Interviewer: What is the target?

Designer: It is a DUF1878 family protein, and the sequence used may be just one domain of it.

Interviewer: These are the two starting sequences.
Target: MVNTLESLTEPLIRIRLELLYTELLECHPEYNQLSAETDQYFKTLRDALPDQLQHTVFLYEDAQFSLQSILERSIYIQGFKDALQLFSELQNSSI
Starting binder: SSELEDYEYEEIEIESPEDIEAFFRRARLPERRAKKLRKLLRKNIGKGLSVRAYQRSPNRTLYLVYAGDEVIAGISSLDGIFKIIILQ
Where on the target does the binder sit?

Designer: On a helical surface with a mixed character. Target residues L17, Y21, F42, F58, L59 and F65 offer greasy or aromatic contacts, while target E18, E26, E61 and D62 add negative charge. The 88-residue binder meets it in two ways. Its loop residues R32 and R33 form salt bridges with target E26 and E18. Its strands bring R56, R60 and S76 to target D62, K83 to target E61, and L64, I81 and I85 to the greasy patches.

Interviewer: How do you know whether a mutation helps?

Designer: Only by computation: the structures are predicted, and each binding label rests on how the predicted interface scores, not on a laboratory measurement.

Interviewer: The first candidate combines L62->N and S76->Y, both on the binder's strands facing target D62. What happens?

Designer: Computed binding goes down sharply, so the starting design remains the current lead. There, L62 packs against target D62, while S76 hydrogen-bonds to D62 and also touches target F65. The model finds no trustworthy placement for the double mutant, so there are no new contacts to read. A bulky tyrosine may crowd the spot held by a small serine, but the pair can't be separated.

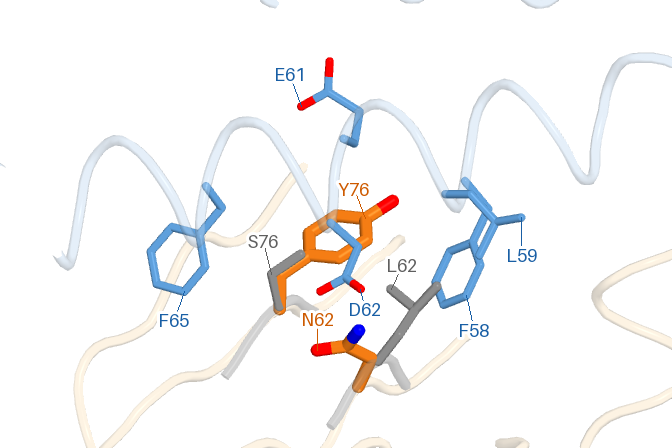
Close-up of L62->N and S76->Y near target F58, L59, E61, D62 and F65, with old side chains gray, new ones orange and target residues blue. These views use one predicted model apiece and draw its polar contacts as dashes; the text counts only contacts that most of the models share.

Interviewer: Next, S2->L in the loop near the binder's start, together with L78->Y on strand 4.

Designer: Predicted affinity is higher, and this candidate becomes the current lead. Residue 2 has no steady target contact before or after. L78 packs only on target S66, whereas Y78 reaches target F65, S66, S69 and I70. The larger aromatic side chain probably helps by covering more surface, although S2->L is never tested alone. There are costs too: E3 loses its hydrogen bond to target T56, and binder D79 now lies near target E10, which has the same charge.

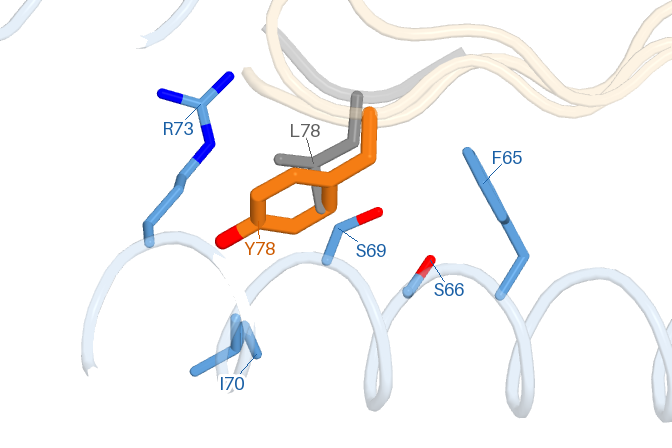
Close-up of L78->Y beside target F65, S66, S69, I70 and R73.

Interviewer: That brings us to D79. The next candidate changes it to serine, D79->S, and adds S57->E on strand 2.

Designer: The modelled interface improves again, and both mutations are carried forward. D79 sits in a loop, close to target E10, and packs on target R73. S79 gives up that packing but keeps the backbone hydrogen bond to R73. The likely gain is the removal of a negative charge facing E10. E57 makes no steady target contact, so its share, if any, is unknown.

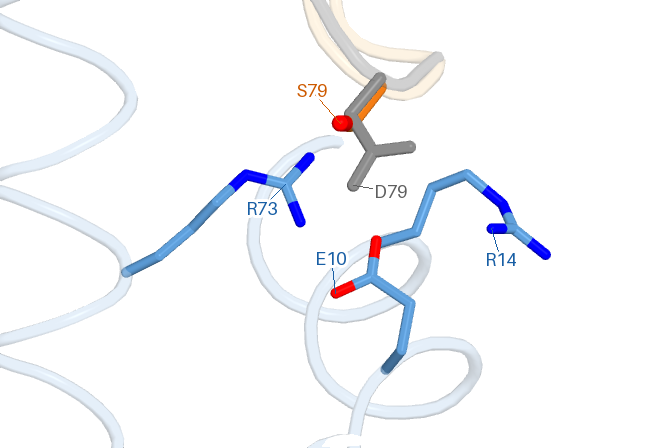
Close-up of D79->S beside target E10, R14 and R73.

Interviewer: Now L4->H, in the loop near the start of the binder, with S76->D on strand 4.

Designer: This is expected to be a much weaker binder, and the current lead stays. L4 packs on target H55 and L59, and S76 hydrogen-bonds to target D62. The mutant has no reliable predicted pose, so its contacts can't be compared. One plausible problem is that D76 would place a negative charge where the target already has D62, but L4->H may matter as much.

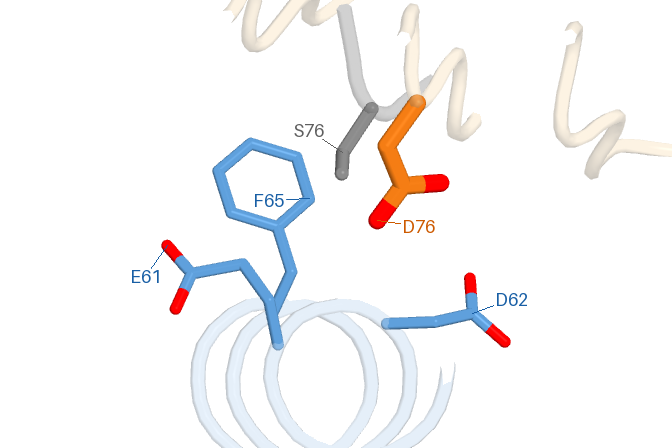
Close-up of S76->D beside target E61, D62 and F65.

Interviewer: I81->M is a single mutation on strand 5, swapping one greasy residue for another.

Designer: Predicted affinity is lower, so I81 stays. It packs on target R14, L17, E18 and Y21. M81 keeps three of those neighbors, exchanging E18 for target F65. The contacts don't clearly explain the drop; all they show is that similar greasiness isn't enough here.

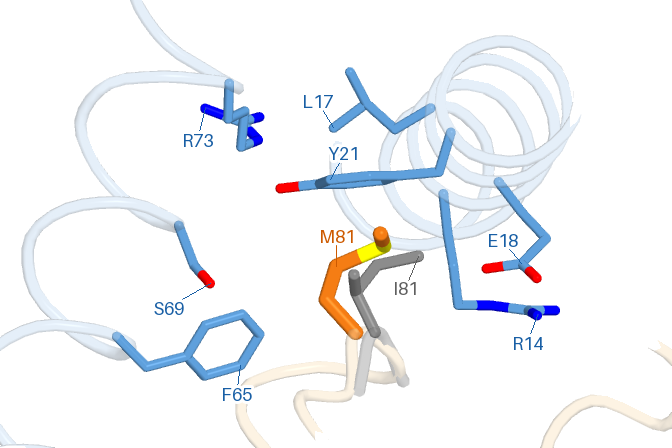
Close-up of I81->M beside target R14, L17, E18, Y21, F65, S69 and R73.

Interviewer: What about S79->D, which restores the original aspartate, along with F82->W on strand 5?

Designer: The modelled interface deteriorates, and neither mutation is kept. D79 regains its packing on target R73 and adds a backbone hydrogen bond to target R14, yet it again sits near target E10. That repulsion may outweigh the added contacts, in line with the earlier gain when the charge was removed. F82 has only marginal contact with target F65, and W82 adds little more than a graze of target E18, so its part in the loss is unclear.

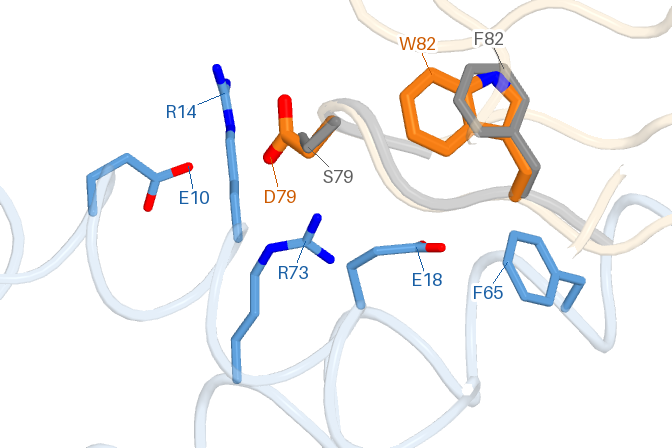
Close-up of S79->D and F82->W beside target E10, R14, E18, F65 and R73.

Interviewer: The next pair is R60->K on strand 3, which keeps the positive charge, and S76->E on strand 4.

Designer: Computed binding falls a long way, and the current lead holds. K60 preserves the salt bridge with target D62 and the hydrogen bond to target S66, losing only the packing on S66. E76 packs on target E61, D62 and F65 and hydrogen-bonds to the backbone of D62, but its negative charge lies close to both acids. Charge repulsion is the likelier reason, though the two mutations aren't tested apart.

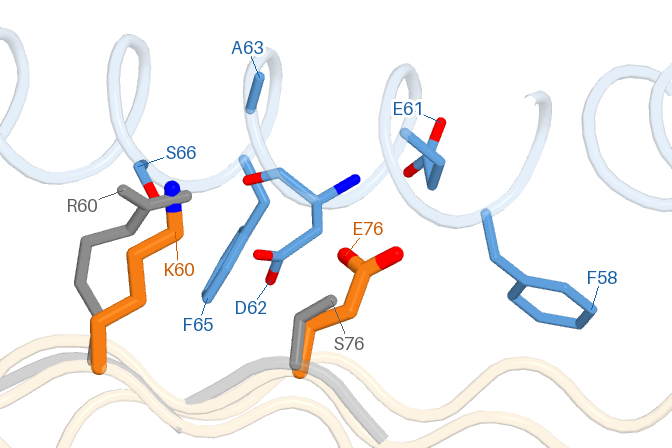
Close-up of R60->K and S76->E beside target F58, E61, D62, A63, F65 and S66.

Interviewer: R33->G strips the side chain from a loop arginine.

Designer: It is expected to reduce affinity, so R33 remains. That arginine forms a salt bridge with target E18 and packs on target Y21, T22 and L25. G33 has no steady target contact, and nearby P30 also loses its packing on E18. As this is a single mutation, the drop can be tied to position 33, probably through the loss of both charge and bulk.

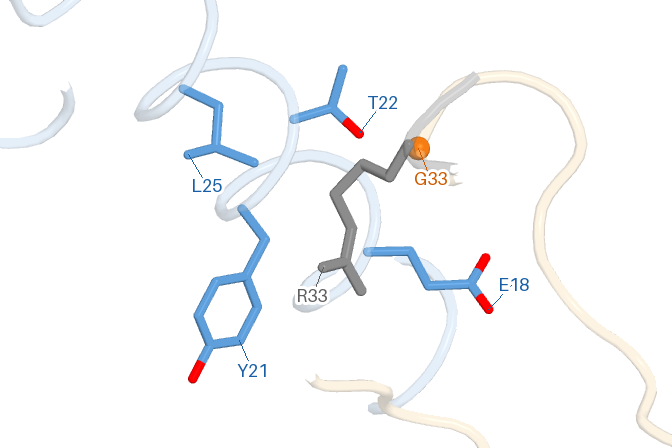
Close-up of R33->G beside target E18, Y21, T22 and L25.

Interviewer: Two more basic residues change next: R56->Y on strand 2 and K83->V on strand 5.

Designer: Predicted affinity is far lower, and the lead is unchanged. R56 forms a salt bridge with target D62; K83 forms one with target E61 and packs on E61 and F65. The model gives no dependable bound pose for the mutant. Neither new side chain carries a charge to pair with those acids, which may explain the fall, but how much each position contributes can't be told.

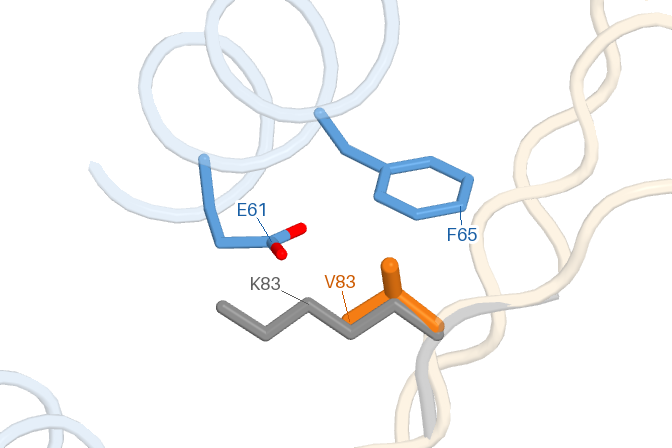
Close-up of K83->V, laid onto the earlier design's pose, beside target E61 and F65.

Interviewer: I85->E puts an acid on strand 5.

Designer: That is expected to be a far weaker binder, and I85 is retained. The isoleucine packs on target F42 and E61. E85 loses that packing and lies near target D39 and E61, both negatively charged. Repulsion is the natural inference, and a new hydrogen bond from binder E5 to target H55 doesn't make up for it.

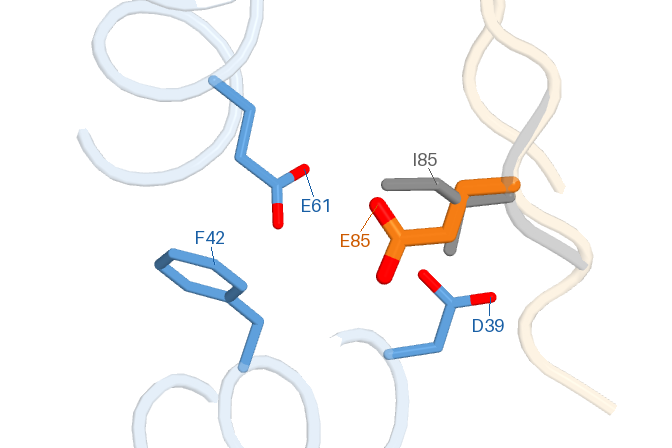
Close-up of I85->E beside target D39, F42 and E61.

Interviewer: L62->V is a milder change on strand 3 than the asparagine in the first candidate.

Designer: Computed binding is essentially unchanged, so the current lead keeps L62. Both side chains pack on target D62, and the neighboring L64 picks up a contact with target H55. The slightly smaller greasy residue seems to do much the same job.

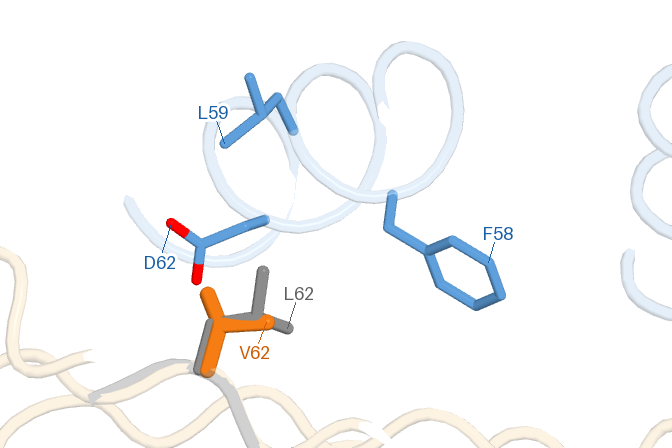
Close-up of L62->V beside target F58, L59 and D62.

Interviewer: G74->S adds a small side chain on strand 4.

Designer: The modelled interface improves, and S74 joins the current lead. G74 only grazes target F58, while S74 packs against it. With no other mutation involved, the gain belongs to this change, and the extra contact is its likely source.

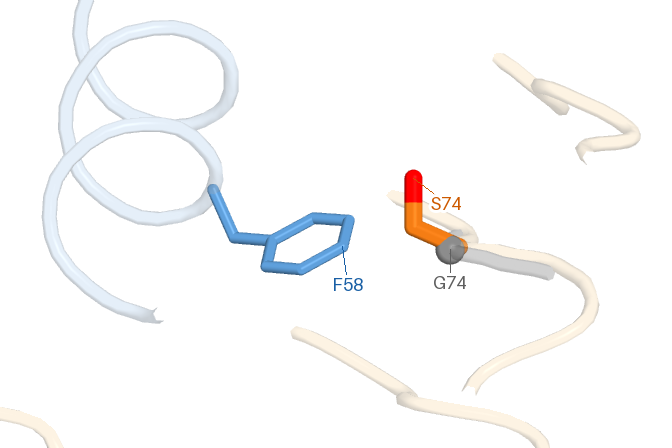
Close-up of G74->S beside target F58.

Interviewer: Now R32->Y in the arginine-bearing loop, with F82->L on strand 5.

Designer: Predicted affinity goes down, and both original residues stay. R32 packs on target T22 and forms a salt bridge with target E26. Y32 instead hydrogen-bonds to target E18 and packs on target L25, while neighboring R33 loses its packing on target Y21 and T22. Losing the charge pairing with E26 may hurt. Residue 82 just brushes target F65 in both versions, so the contacts say little about its role.

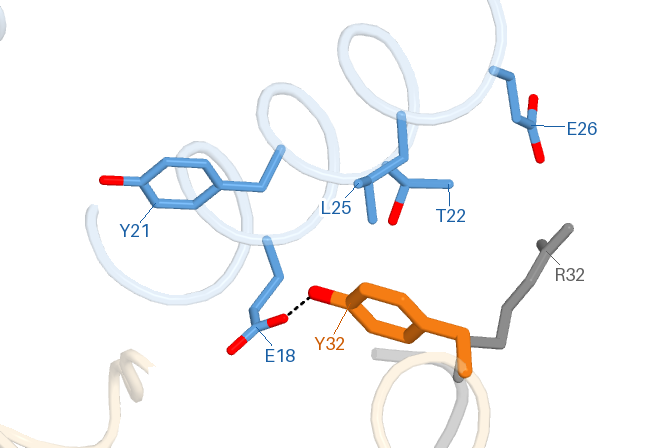
Close-up of R32->Y beside target E18, Y21, T22, L25 and E26.

Interviewer: E70->D, a change of length but not charge, comes with S76->M, both on strand 4.

Designer: This candidate is expected to be a weaker binder, so the lead stands. Residue 70 has no steady target contact in either form. M76 packs on target E61, D62 and F65, but the hydrogen bond from S76 to D62 is gone. More packing without that polar link appears to be a poor trade, though E70->D isn't ruled out as a contributor.

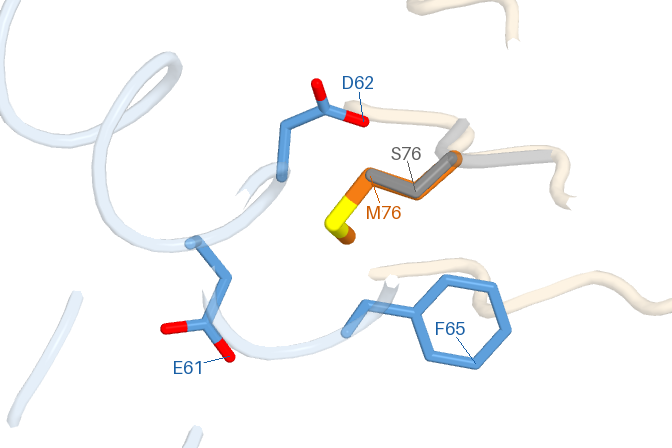
Close-up of S76->M beside target E61, D62 and F65.

Interviewer: L4->R in the early loop and R60->S on strand 3 are tried together.

Designer: Computed binding drops heavily, and neither is carried forward. L4 packs on target H55 and L59; R4 has no steady contact. R60 forms a salt bridge with target D62 and bonds to target S66, whereas S60 hardly reaches either. A greasy contact and a charge pairing vanish at once, so the loss can't be divided between them.

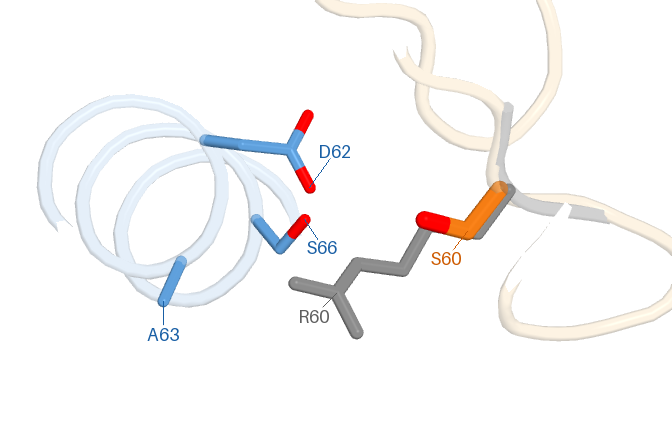
Close-up of R60->S beside target D62, A63 and S66.

Interviewer: I85->K returns to the strand 5 position where glutamate was tried, now with a positive charge.

Designer: Predicted affinity holds level, and I85 stays in the lead. In the current lead it packs on target D39 and E61. K85 forms salt bridges with both acids and packs on target F42 and E61. A positive charge suits these neighbors better than a negative one, but it shows no clear advantage over isoleucine.

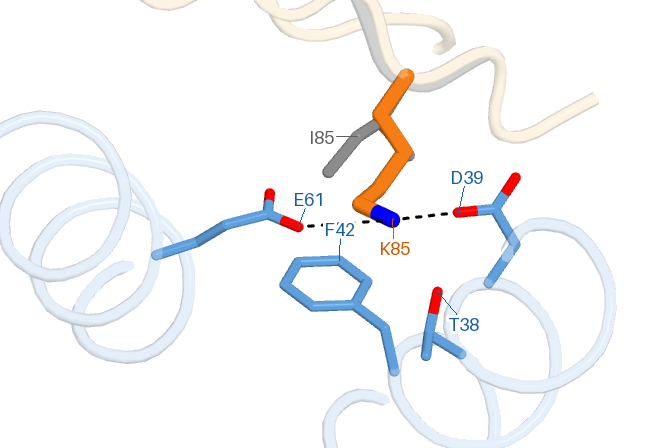
Close-up of I85->K beside target T38, D39, F42 and E61.

Interviewer: And I86->L, also on strand 5?

Designer: The modelled interface is about as good as before, so I86 is kept. Its backbone hydrogen-bonds to target K43, and L86 shows no steady target contact. Losing that bond makes little difference in the prediction, and the contacts don't show why.

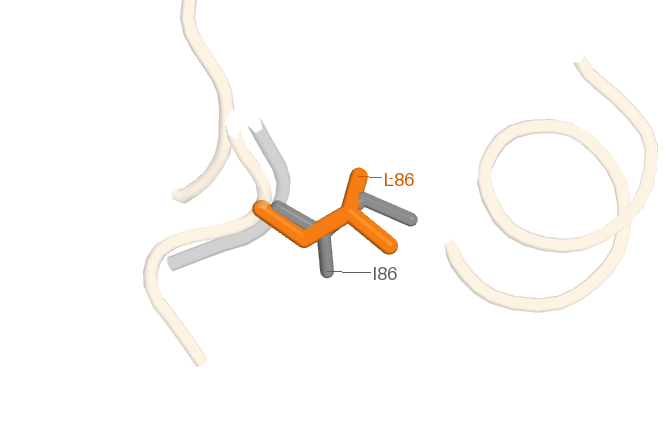
Close-up of I86->L, with no target residue near enough to be drawn.

Interviewer: Which design stands at the end?

Designer: The one carrying S2->L, S57->E, G74->S, L78->Y and D79->S. It is predicted to bind far better than the starting design, though whether it binds in reality is unknown.
Final binder: SLELEDYEYEEIEIESPEDIEAFFRRARLPERRAKKLRKLLRKNIGKGLSVRAYQREPNRTLYLVYAGDEVIASISSYSGIFKIIILQ

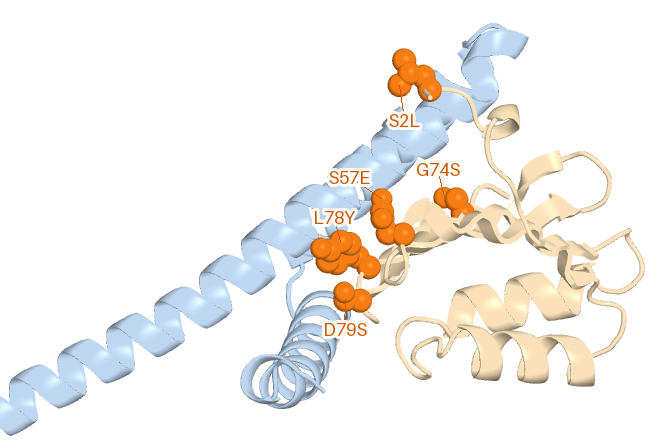
The whole final complex, with the target pale blue, the binder pale orange and the side chains that differ from the start shown as orange spheres.

Interviewer: So what does this target want from a binder?

Designer: The predictions favor matching its acids with positive charge. R33 has the clearest support, because removing it alone lowers computed binding. R32, R56, R60 and K83 make similar pairings, but their mutations are only tested in pairs, so their individual weight is uncertain.

Between those charges, the predictions favor well-fitted greasy contacts. I81 does better than methionine. L62 can become valine at no clear cost. L4 looks useful against target H55 and L59, although both of its replacements come with a second mutation. Y78 probably gains by spreading over target F65, S66, S69 and I70, and S74 gains by touching F58.

Position 76 seems to want a small, polar side chain. Tyrosine, aspartate, glutamate and methionine all accompany weaker predictions there, though always alongside another change.

Interviewer: And what should a designer avoid?

Designer: Above all, negative charge facing the target's acids. I85->E is the clearest case, since lysine at the same position holds level. The changes at position 79, near target E10, point the same way, but each comes with a partner. It's also unwise to judge by the number of contacts: several weaker candidates gain some, and I86->L loses one with little effect.